The target was an ArsR/SmtB family transcription factor from Micrococcales.

Target sequence: MDMPAALFAARSLDSDHDLVPLVAVFNALGHKHRLSILRALLQAAEPLSVPELRVLVSGPATVLEHLKTLKAAGFVEIVGQGRASKWQVVPGSLDRAATLIASDGRQIPETAV

Starting antibody Fv, numbered sequentially along each chain: VH: QVQLVQSGAEVKKPGSSVKVSCKASGGTLRKSLVSWVRQAPGQGLEWMGWITWLTGNENYAQKFQGRVIITADESSNTAYMELNSLKSEDTAVYYCAKTSVKEYYDDDGDYYEIDIIWGQGTMVTVSS VL: DIVLTQTPLSLPVSLGDQASISCRSSQSLLDSDGNTYLHWYLQKPGQSPKLLIYKVSNRHSGVPDRFSGSGSGTDFTLKISRVEAEDLGVYFCSQEGYGYRITFGAGTKLELK

Here is the predicted structure of the unmutated complex.
């Protein structure tokens, strides 16, 4: 009879923790302009500056604020230094997000039980 | 130096369609926004729409929504504008224009040049 | 959409004169990024438009320093300090502010008296 009690306890303890990373992914990616920025960066195959992104993303008022939101979520990074800095996609970040979405936000492998 | 070369003049009947091409030579459209603008004889400039090359975003002037289709072909370095259901008032010179940026670095770090280059224009005449 | 009103529509001059062309927008063109995307073009007879001034006051490469742009908010001016024969033609202002929904002024024809 111990197995049923442990399963209930495990589900109850971890449910909110499993959703926090998933919510963060959807918050970062749930915007037309942020998806357009990621598309531009992936298709360019080189880092892009803010002025270049403004042209490619149809001139959103706050391209830099969108980049900061994506950076905070781990999807983009700055390369170069100072005023010459440009932006690129963090390698593997989108693949990790896709894996997280497919696992329903869980951090624990299904086979760990 | 990048040049935009457009397809040749066309004569069309009302109700038909026209598709104008705009090919970049001496460079690429990759980091660019390509606009289509027309000018009826003796009139001013009228924006029709644009496409962003890499992201495929499109925007059309409300007057042309549903009649104009703007496309981009990366393999041929060519943009296209198709205008359907032609009327006599569509008689105009049709231009493509490429918008891009060229960056400079100095103590301020914010210098950049906006570069806008126009094709030679394509005359489309719509007559019965 | 933003309406740009140019004045005058026709500007007769003698060679060597100063010329001044006004462009007024129906609303402020100040973008949230601090830039104003107001441009000036010259269209000579039988030619496509050519960029003269971008972002209010910046001369495009190869444009002589007798051309200057100024203004802010809703009111913009193009000045030519000494008109030359090659400056004759139709001048347009344009804006590509919010969403890159581009609009043009009606044009100002600079012509000999």
């Amino acid at each position: 009879m111990d197995m049923p009690a442990a399963l209930f306890a495990a589900r109850s303890l971890d449910s909110d923790h499993d959703l926090v990373p998933l919510v963060a992914v959807f918050n970062a990616l749930g915007h037309k302009h942020r998806l357009s920025i990621l598309r531009a960066l992936l298709q360019a195959a080189e880092p892009l500056s803010v002025p270049e992104l403004r042209v490619l993303v149809s001139g959103p008022a706050t391209v830099l604020e969108h980049l900061k939101t994506l950076k905070a979520a781990g999807f983009v990074e700055i390369v170069g230094q100072g005023r010459a800095s440009k932006w690129q996609v963090v390698p593997g970040s989108l693949d990790r997000a896709a894996t997280l979405i497919a696992s329903d936000g869980r951090q624990i492998p299904e086979t760990a039980v | 130096q990048v040049q935009l070369v457009q397809s040749g003049a066309e004569v069309k009947k009302p109700g038909s369609s026209v598709k104008v091409s705009c090919k970049a030579s001496g460079g690429t459209l990759r980091k660019s926004l390509v606009s289509w603008v027309r000018q009826a004889p003796g009139q001013g400039l009228e924006w029709m729409g644009w496409i962003t090359w890499l992201t495929g975003n499109e925007n059309y002037a409300q007057k042309f929504q549903g009649r104009v289709i703007i496309t981009a072909d990366e393999s041929s370095n060519t943009a296209y504008m198709e205008l359907n259901s032609l009327k006599s008032e569509d008689t105009a010179v049709y231009y493509c224009a490429k918008t891009s940026v060229k960056e400079y670095y100095d103590d301020d770090g914010d210098y950049y040049e906006i570069d806008i280059i126009w094709g030679q224009g394509t005359m489309v005449t719509v007559s019965s | 959409d933003i309406v740009l009103t140019q004045t005058p529509l026709s500007l007769p001059v003698s060679l060597g004169d100063q010329a001044s062309i006004s462009c007024r927008s129906s609303q402020s063109l100040l973008d949230s990024d601090g830039n104003t995307y107001l441009h000036w073009y010259l269209q000579k007879p039988g030619q496509s438009p050519k960029l003269l001034i971008y972002k209010v006051s910046n001369r495009h490469s190869g444009v002589p320093d007798r051309f200057s742009g100024s203004g802010s908010g809703t009111d913009f001016t193009l000045k030519i300090s000494r008109v030359e024969a090659e400056d004759l033609g139709v001048y347009f202002c344009s804006q590509e502010g919010y969403g890159y929904r581009i609009t043009f002024g009606a044009g100002t024809k600079l012509e000999l008296k």

All structures and binding changes described here were predicted by computation, not observed in an experiment.

## Mutant 1

Light-chain N35E and Y100R together appeared to leave predicted affinity for the target higher. In CDR-L3, the tyrosine had hydrogen-bonded to target R54 and rested against R54 and S58. The arginine instead bonded to the backbone of target R54 and V55, which may have outweighed the cost of bringing two positive charges together. Light-chain residue 35 made no lasting contact in either form, but its effect was not tested separately. Both mutations were carried forward.

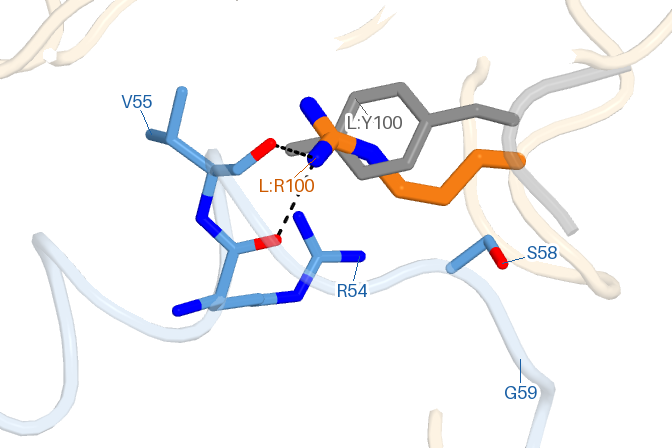
Light-chain Y100R beside target R54, V55, S58 and G59, with the old side chain gray, the new one orange and target residues blue. Throughout, dashed lines are the polar contacts of just the one model drawn; a bond that most other predictions lack is treated as absent in the text.

## Mutant 2

The form with heavy-chain S32G and L33G was predicted to grip the target far less tightly than the best design so far. Both original CDR-H1 residues had grazed target V55, and the serine also L56. The mutant could not be placed reliably on the target. Such light contacts hardly explained the loss, though adjacent glycines may have made the loop too flexible. The pair was discarded.

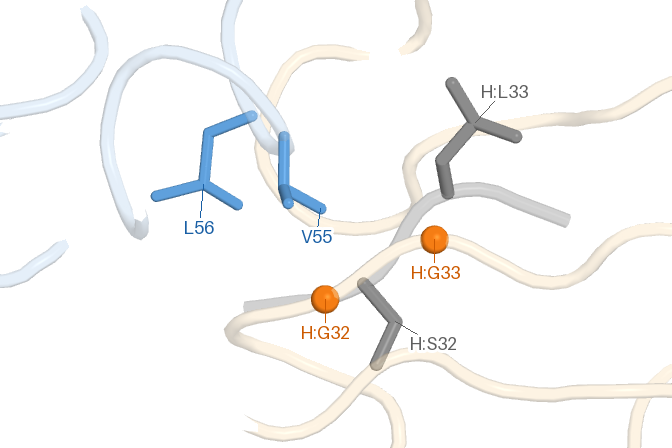
Heavy-chain S32G and L33G near target V55 and L56.

## Mutant 3

For heavy-chain N57D and Y111N with light-chain Y37F, the computed effect on binding was negligible. Heavy-chain residue 57 lost its hydrogen bond to the target L56 backbone, and residue 111 its contact with target R83. The phenylalanine still lay against target R54 but lacked the hydroxyl to bond with it. A new contact between heavy-chain D110 and target A84 may have offered some compensation. None of the mutations was kept.

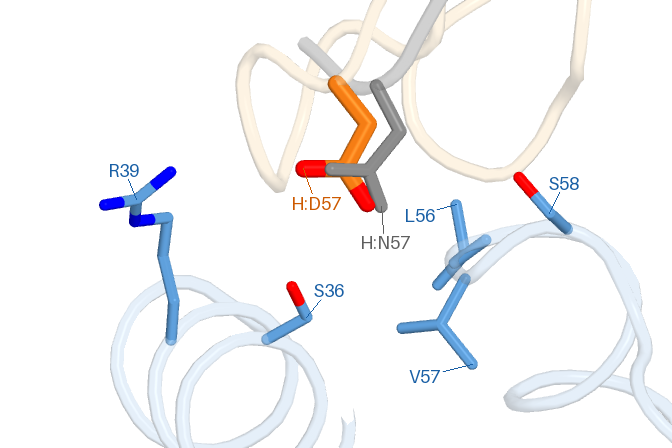
Heavy-chain N57D with target S36, R39, L56, V57 and S58.

## Mutant 4

Heavy-chain L54I with light-chain S32T seemed to leave modelled affinity about where it was. Isoleucine, similar to leucine in size and hydrophobicity, covered the same target residues, Q43, A44 and L56. The threonine gave up the serine's hydrogen bond to the target P60 backbone and only brushed A61 and T62. The best design so far was retained.

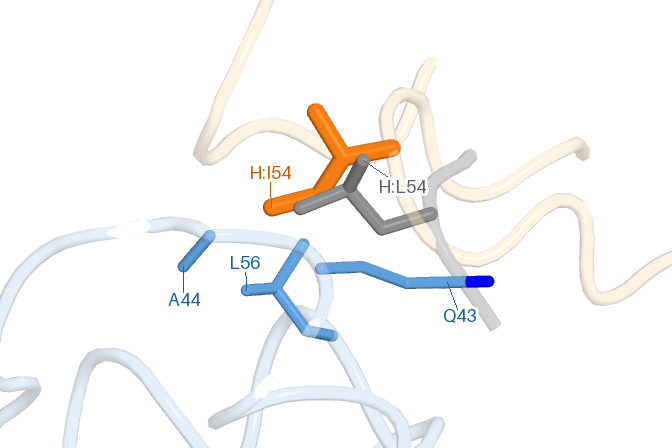
Heavy-chain L54I against target Q43, A44 and L56.

## Mutant 5

The binder carrying heavy-chain S100K and light-chain Y37L was predicted to hold the target less tightly. Leucine lost the tyrosine's hydrogen bond and packing with target R54, while the lysine made no stable contact where serine had skimmed target V55. The binder also shifted, and heavy-chain R30 lost its bonds to the backbone of target Q43 and A44. Neither mutation was adopted.

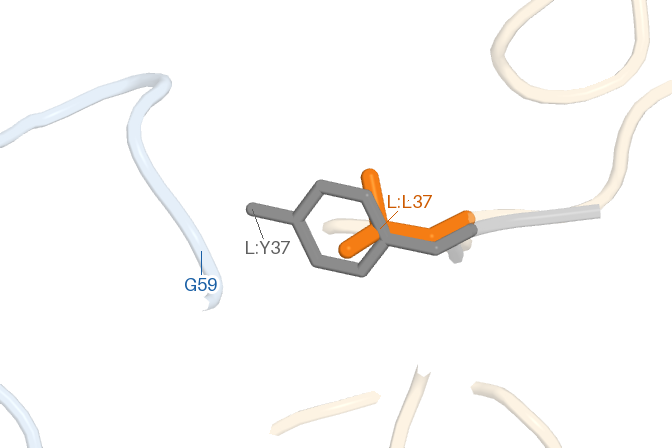
Light-chain Y37L near target G59, with the old binder laid onto the new pose.

## Mutant 6

The prediction for heavy-chain S32L with T52V was strongly unfavorable. The serine had lain at the edge of target V55 and L56, and the threonine against L56. No dependable structure of the complex emerged, so new contacts could not be assigned. Valine is close to threonine in size, which made the bulkier leucine a plausible but unproven cause. Both were dropped.

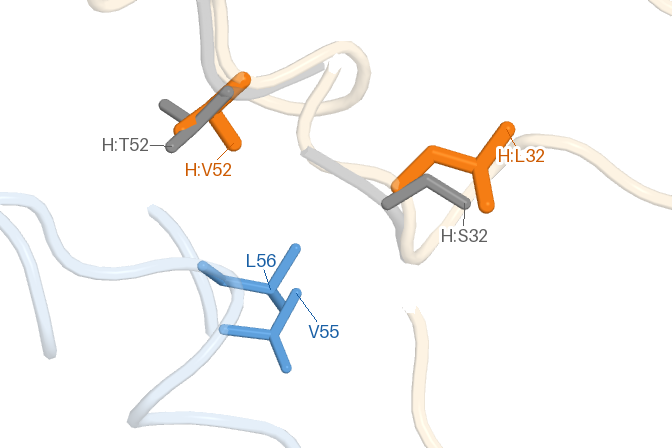
Heavy-chain T52V and S32L beside target V55 and L56.

## Mutant 7

Heavy-chain N57A and light-chain R100W appeared to lower predicted affinity. The asparagine had hydrogen-bonded to the target backbone at L56, and the arginine at R54 and V55. Their replacements made only glancing contacts, alanine with target S58 and tryptophan with G59 and P60. Light-chain Y37 also lost its bond to target R54. Removing these polar interactions without substitutes probably accounted for the decline, and the mutant was set aside.

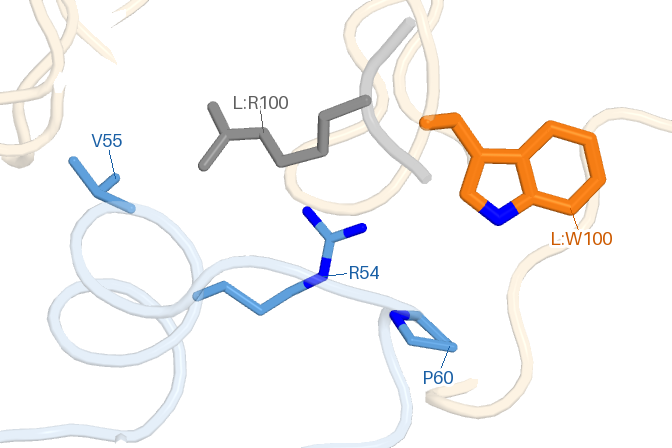
Light-chain R100W with target R54, V55 and P60.

## Mutant 8

The light-chain D31T and Y37L form was computed to grip about as tightly as the best design so far. Threonine exchanged a salt bridge with target R54 for packing against A61, and leucine again lost the tyrosine's hold on R54. Perhaps in compensation, light-chain S32 bonded to target E65, and light-chain D33 to the target backbone at V63 and L64. The pair was not kept, but its tolerance cast suspicion on heavy-chain S100K in mutant 5.

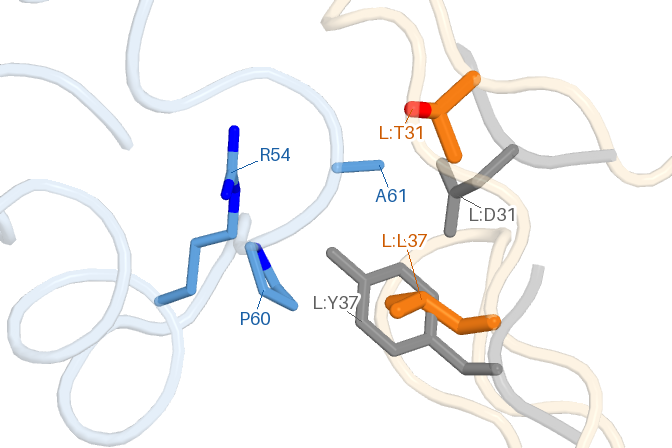
Light-chain D31T and Y37L near target R54, P60 and A61.

## Mutant 9

For heavy-chain S32F with L54F, the modelled effect on binding was very unfavorable. The leucine had fitted against target Q43, A44 and L56, and the serine had lightly touched V55 and L56. The mutant had no reliable placement and was rejected. Glycine, leucine and phenylalanine at heavy-chain position 32 had now all accompanied large losses, suggesting a structural role for serine itself, although none was tested alone.

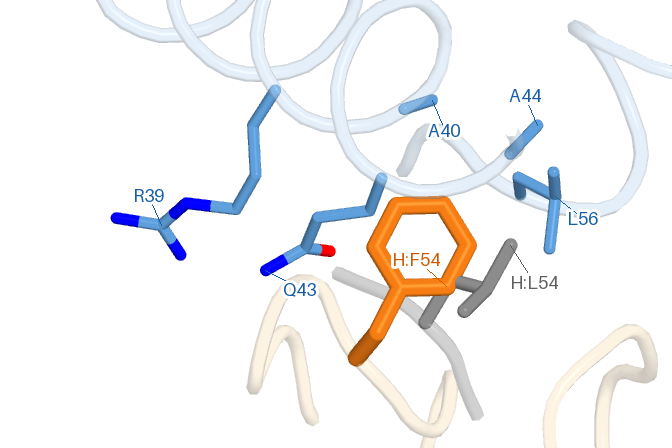
Heavy-chain L54F near target R39, A40, Q43, A44 and L56, with the mutant laid onto the earlier design's pose.

## Mutant 10

Heavy-chain T52V and K102D seemed to leave computed affinity far lower. Valine preserved the threonine's contact with target L56, and residue 102 had no consistent target partner before or after. Elsewhere, heavy-chain T55 and light-chain R100 lost bonds to the target backbone at L56 and V55, respectively, and heavy-chain V101 parted from target E52. The damage looked indirect, possibly because the charge reversal disturbed CDR-H3. Neither mutation was retained.

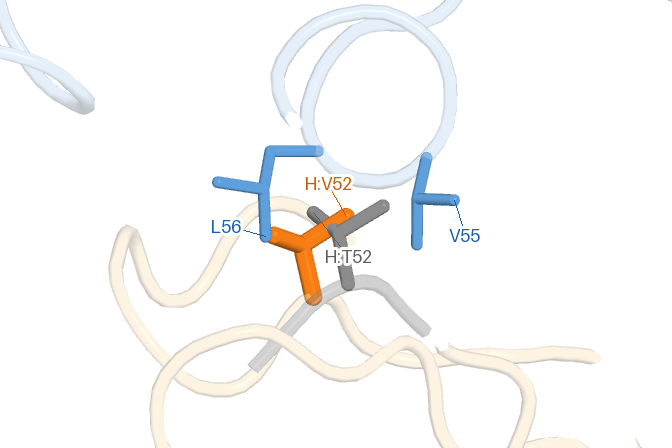
Heavy-chain T52V next to target V55 and L56.

## Mutant 11

The form with light-chain Y37D and G99D was predicted to grip the target more tightly. Light-chain D37 replaced the tyrosine's hydrogen bond and packing with a salt bridge to target R54, suggesting that this arginine was well served by another acidic partner. Light-chain D99 only grazed target S58, as glycine had G59 and P60. Backbone hydrogen bonds also appeared from heavy-chain D110 to target R83 and from light-chain D33 to target A61. The mutations shared the credit, and both entered the best design so far.

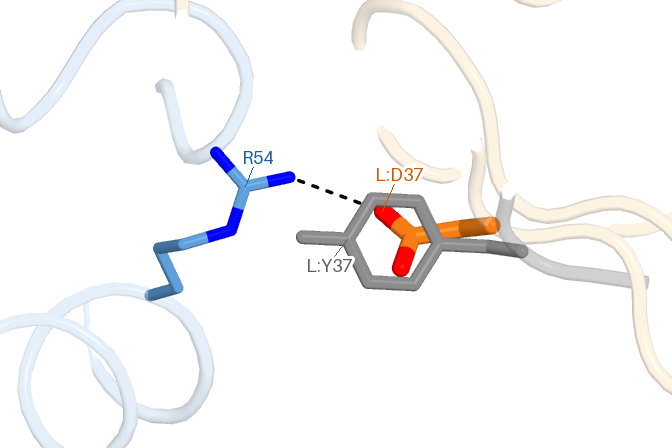
Light-chain Y37D beside target R54.

## Mutant 12

The computed verdict on heavy-chain D110L and I114L with light-chain S32N was favorable. Where serine had only brushed the target, asparagine lay against target T62 and formed a backbone-to-backbone hydrogen bond with A61. Its light-chain neighbor D33 gained contact with target V63. Heavy-chain L110 kept the aspartate's backbone bond to target R83 and its packing with A84, while heavy-chain residue 114 remained without a lasting contact. Closer seating of CDR-L1 was a plausible explanation, though no mutation was isolated. All three were carried forward.

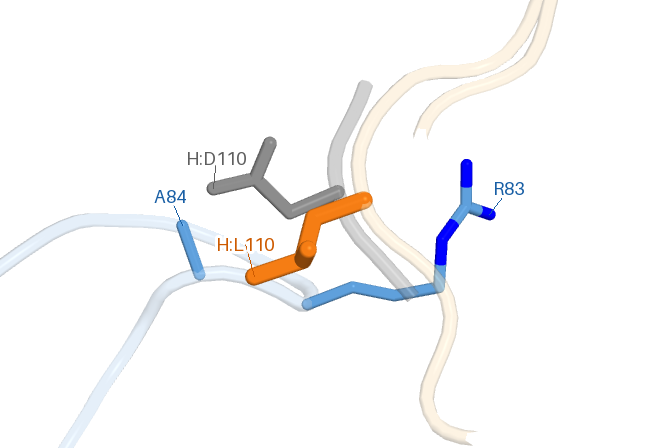
Heavy-chain D110L with target R83 and A84.

## Mutant 13

Heavy-chain L33F with light-chain D33H appeared to reduce predicted affinity sharply. The aspartate had formed a salt bridge with target R54 and hydrogen bonds to the backbone of V63, L64 and E65, roles well suited to a small carboxylate. Histidine reached only target A61 and T62. The phenylalanine, like the leucine, scarcely met target V55, but its bulk may have contributed, since heavy-chain T55 and N57 lost their bonds to target L56. The pair was discarded.

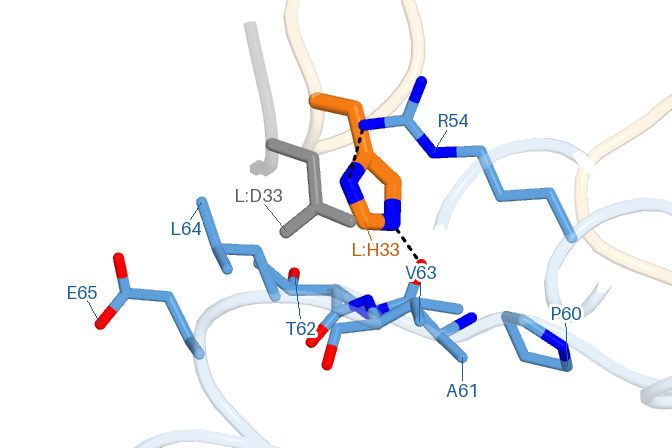
Light-chain D33H with target R54 and the stretch from P60 to E65.

## Mutant 14

The binder with heavy-chain E58R and Y112D and light-chain E96T was expected to hold the target less tightly. The tyrosine had lain across target S49 and P51 and bonded to the R83 backbone, whereas the shorter aspartate kept only P51. The other two positions made no persistent contact in either form. Loss of the ring and its hydroxyl was thus the simplest explanation, though the altered charges could also have mattered. The mutant was not adopted.

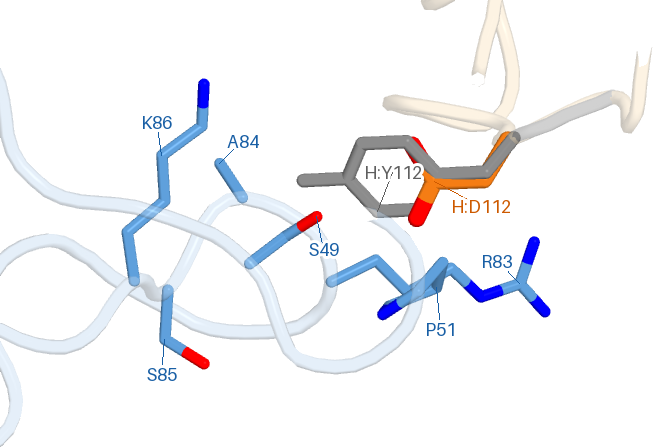
Heavy-chain Y112D near target S49, P51 and R83 to K86.

## Mutant 15

Light-chain E96T with R100N had essentially no predicted effect on binding. Asparagine gave up the arginine's bonds to the target backbone at R54 and V55, but bonded to that of G59 and rested against S58 and G59. One backbone attachment apparently stood in for another. Light-chain residue 96 again had no stable target partner, and its tolerance here pointed toward the heavy-chain mutations in mutant 14. The best design so far was unchanged.

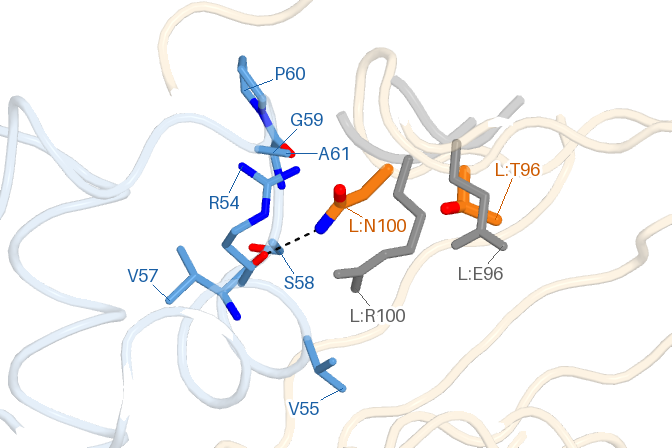
Light-chain R100N and E96T near target R54, V55 and V57 to A61.

## Mutant 16

Heavy-chain T52V with light-chain R100N seemed to leave modelled affinity much as it was. The asparagine again traded the arginine's contacts for target S58 and G59, and valine sat against target L56 as threonine had. Although the background differed, this suggested that heavy-chain S32L and K102D were the likelier causes of the losses in mutants 6 and 10. The pair was not kept.

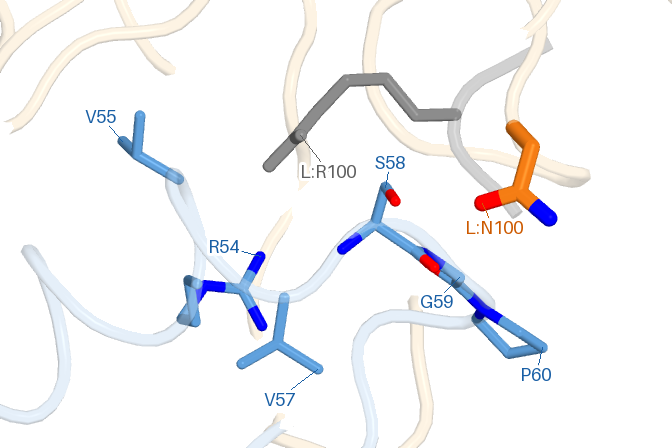
Light-chain R100N with target R54, V55 and V57 to P60.

## The resulting design

Mutant 12 was the best overall, with a confidently modelled interface and far better predicted binding than the start. It carried light-chain S32N, N35E, Y37D, G99D and Y100R, and heavy-chain D110L and I114L.

Final sequence: VH: QVQLVQSGAEVKKPGSSVKVSCKASGGTLRKSLVSWVRQAPGQGLEWMGWITWLTGNENYAQKFQGRVIITADESSNTAYMELNSLKSEDTAVYYCAKTSVKEYYDDDGLYYELDIIWGQGTMVTVSS VL: DIVLTQTPLSLPVSLGDQASISCRSSQSLLDNDGETDLHWYLQKPGQSPKLLIYKVSNRHSGVPDRFSGSGSGTDFTLKISRVEAEDLGVYFCSQEGYDRRITFGAGTKLELK

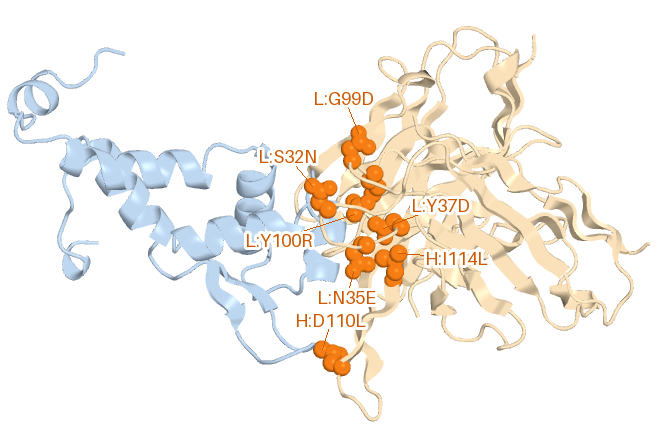
The whole final complex, with the target pale blue, the binder pale orange and side chains that differ from the start as orange spheres.

The predictions favored acidic side chains around target R54, supplied by light-chain D31, D33 and D37. They also favored hydrogen bonds to the target backbone, from light-chain N32 and D33 along A61 to E65, and from a polar side chain, arginine or asparagine, at light-chain position 100. On the heavy chain, they favored leucine or isoleucine at 54 and a small branched residue at 52 against target L56, along with tyrosine at 112 over target S49 and P51. Basic heavy-chain R30 and K31 faced target E46 and E52, but were never varied.

The changes to avoid, all inferred from combined mutations, were replacing heavy-chain S32, L33 or Y112, removing the light-chain D33 carboxylate, and placing tryptophan at light-chain position 100. Heavy-chain S100K and K102D were also suspect, so even residues with little or no target contact could not be assumed free to change.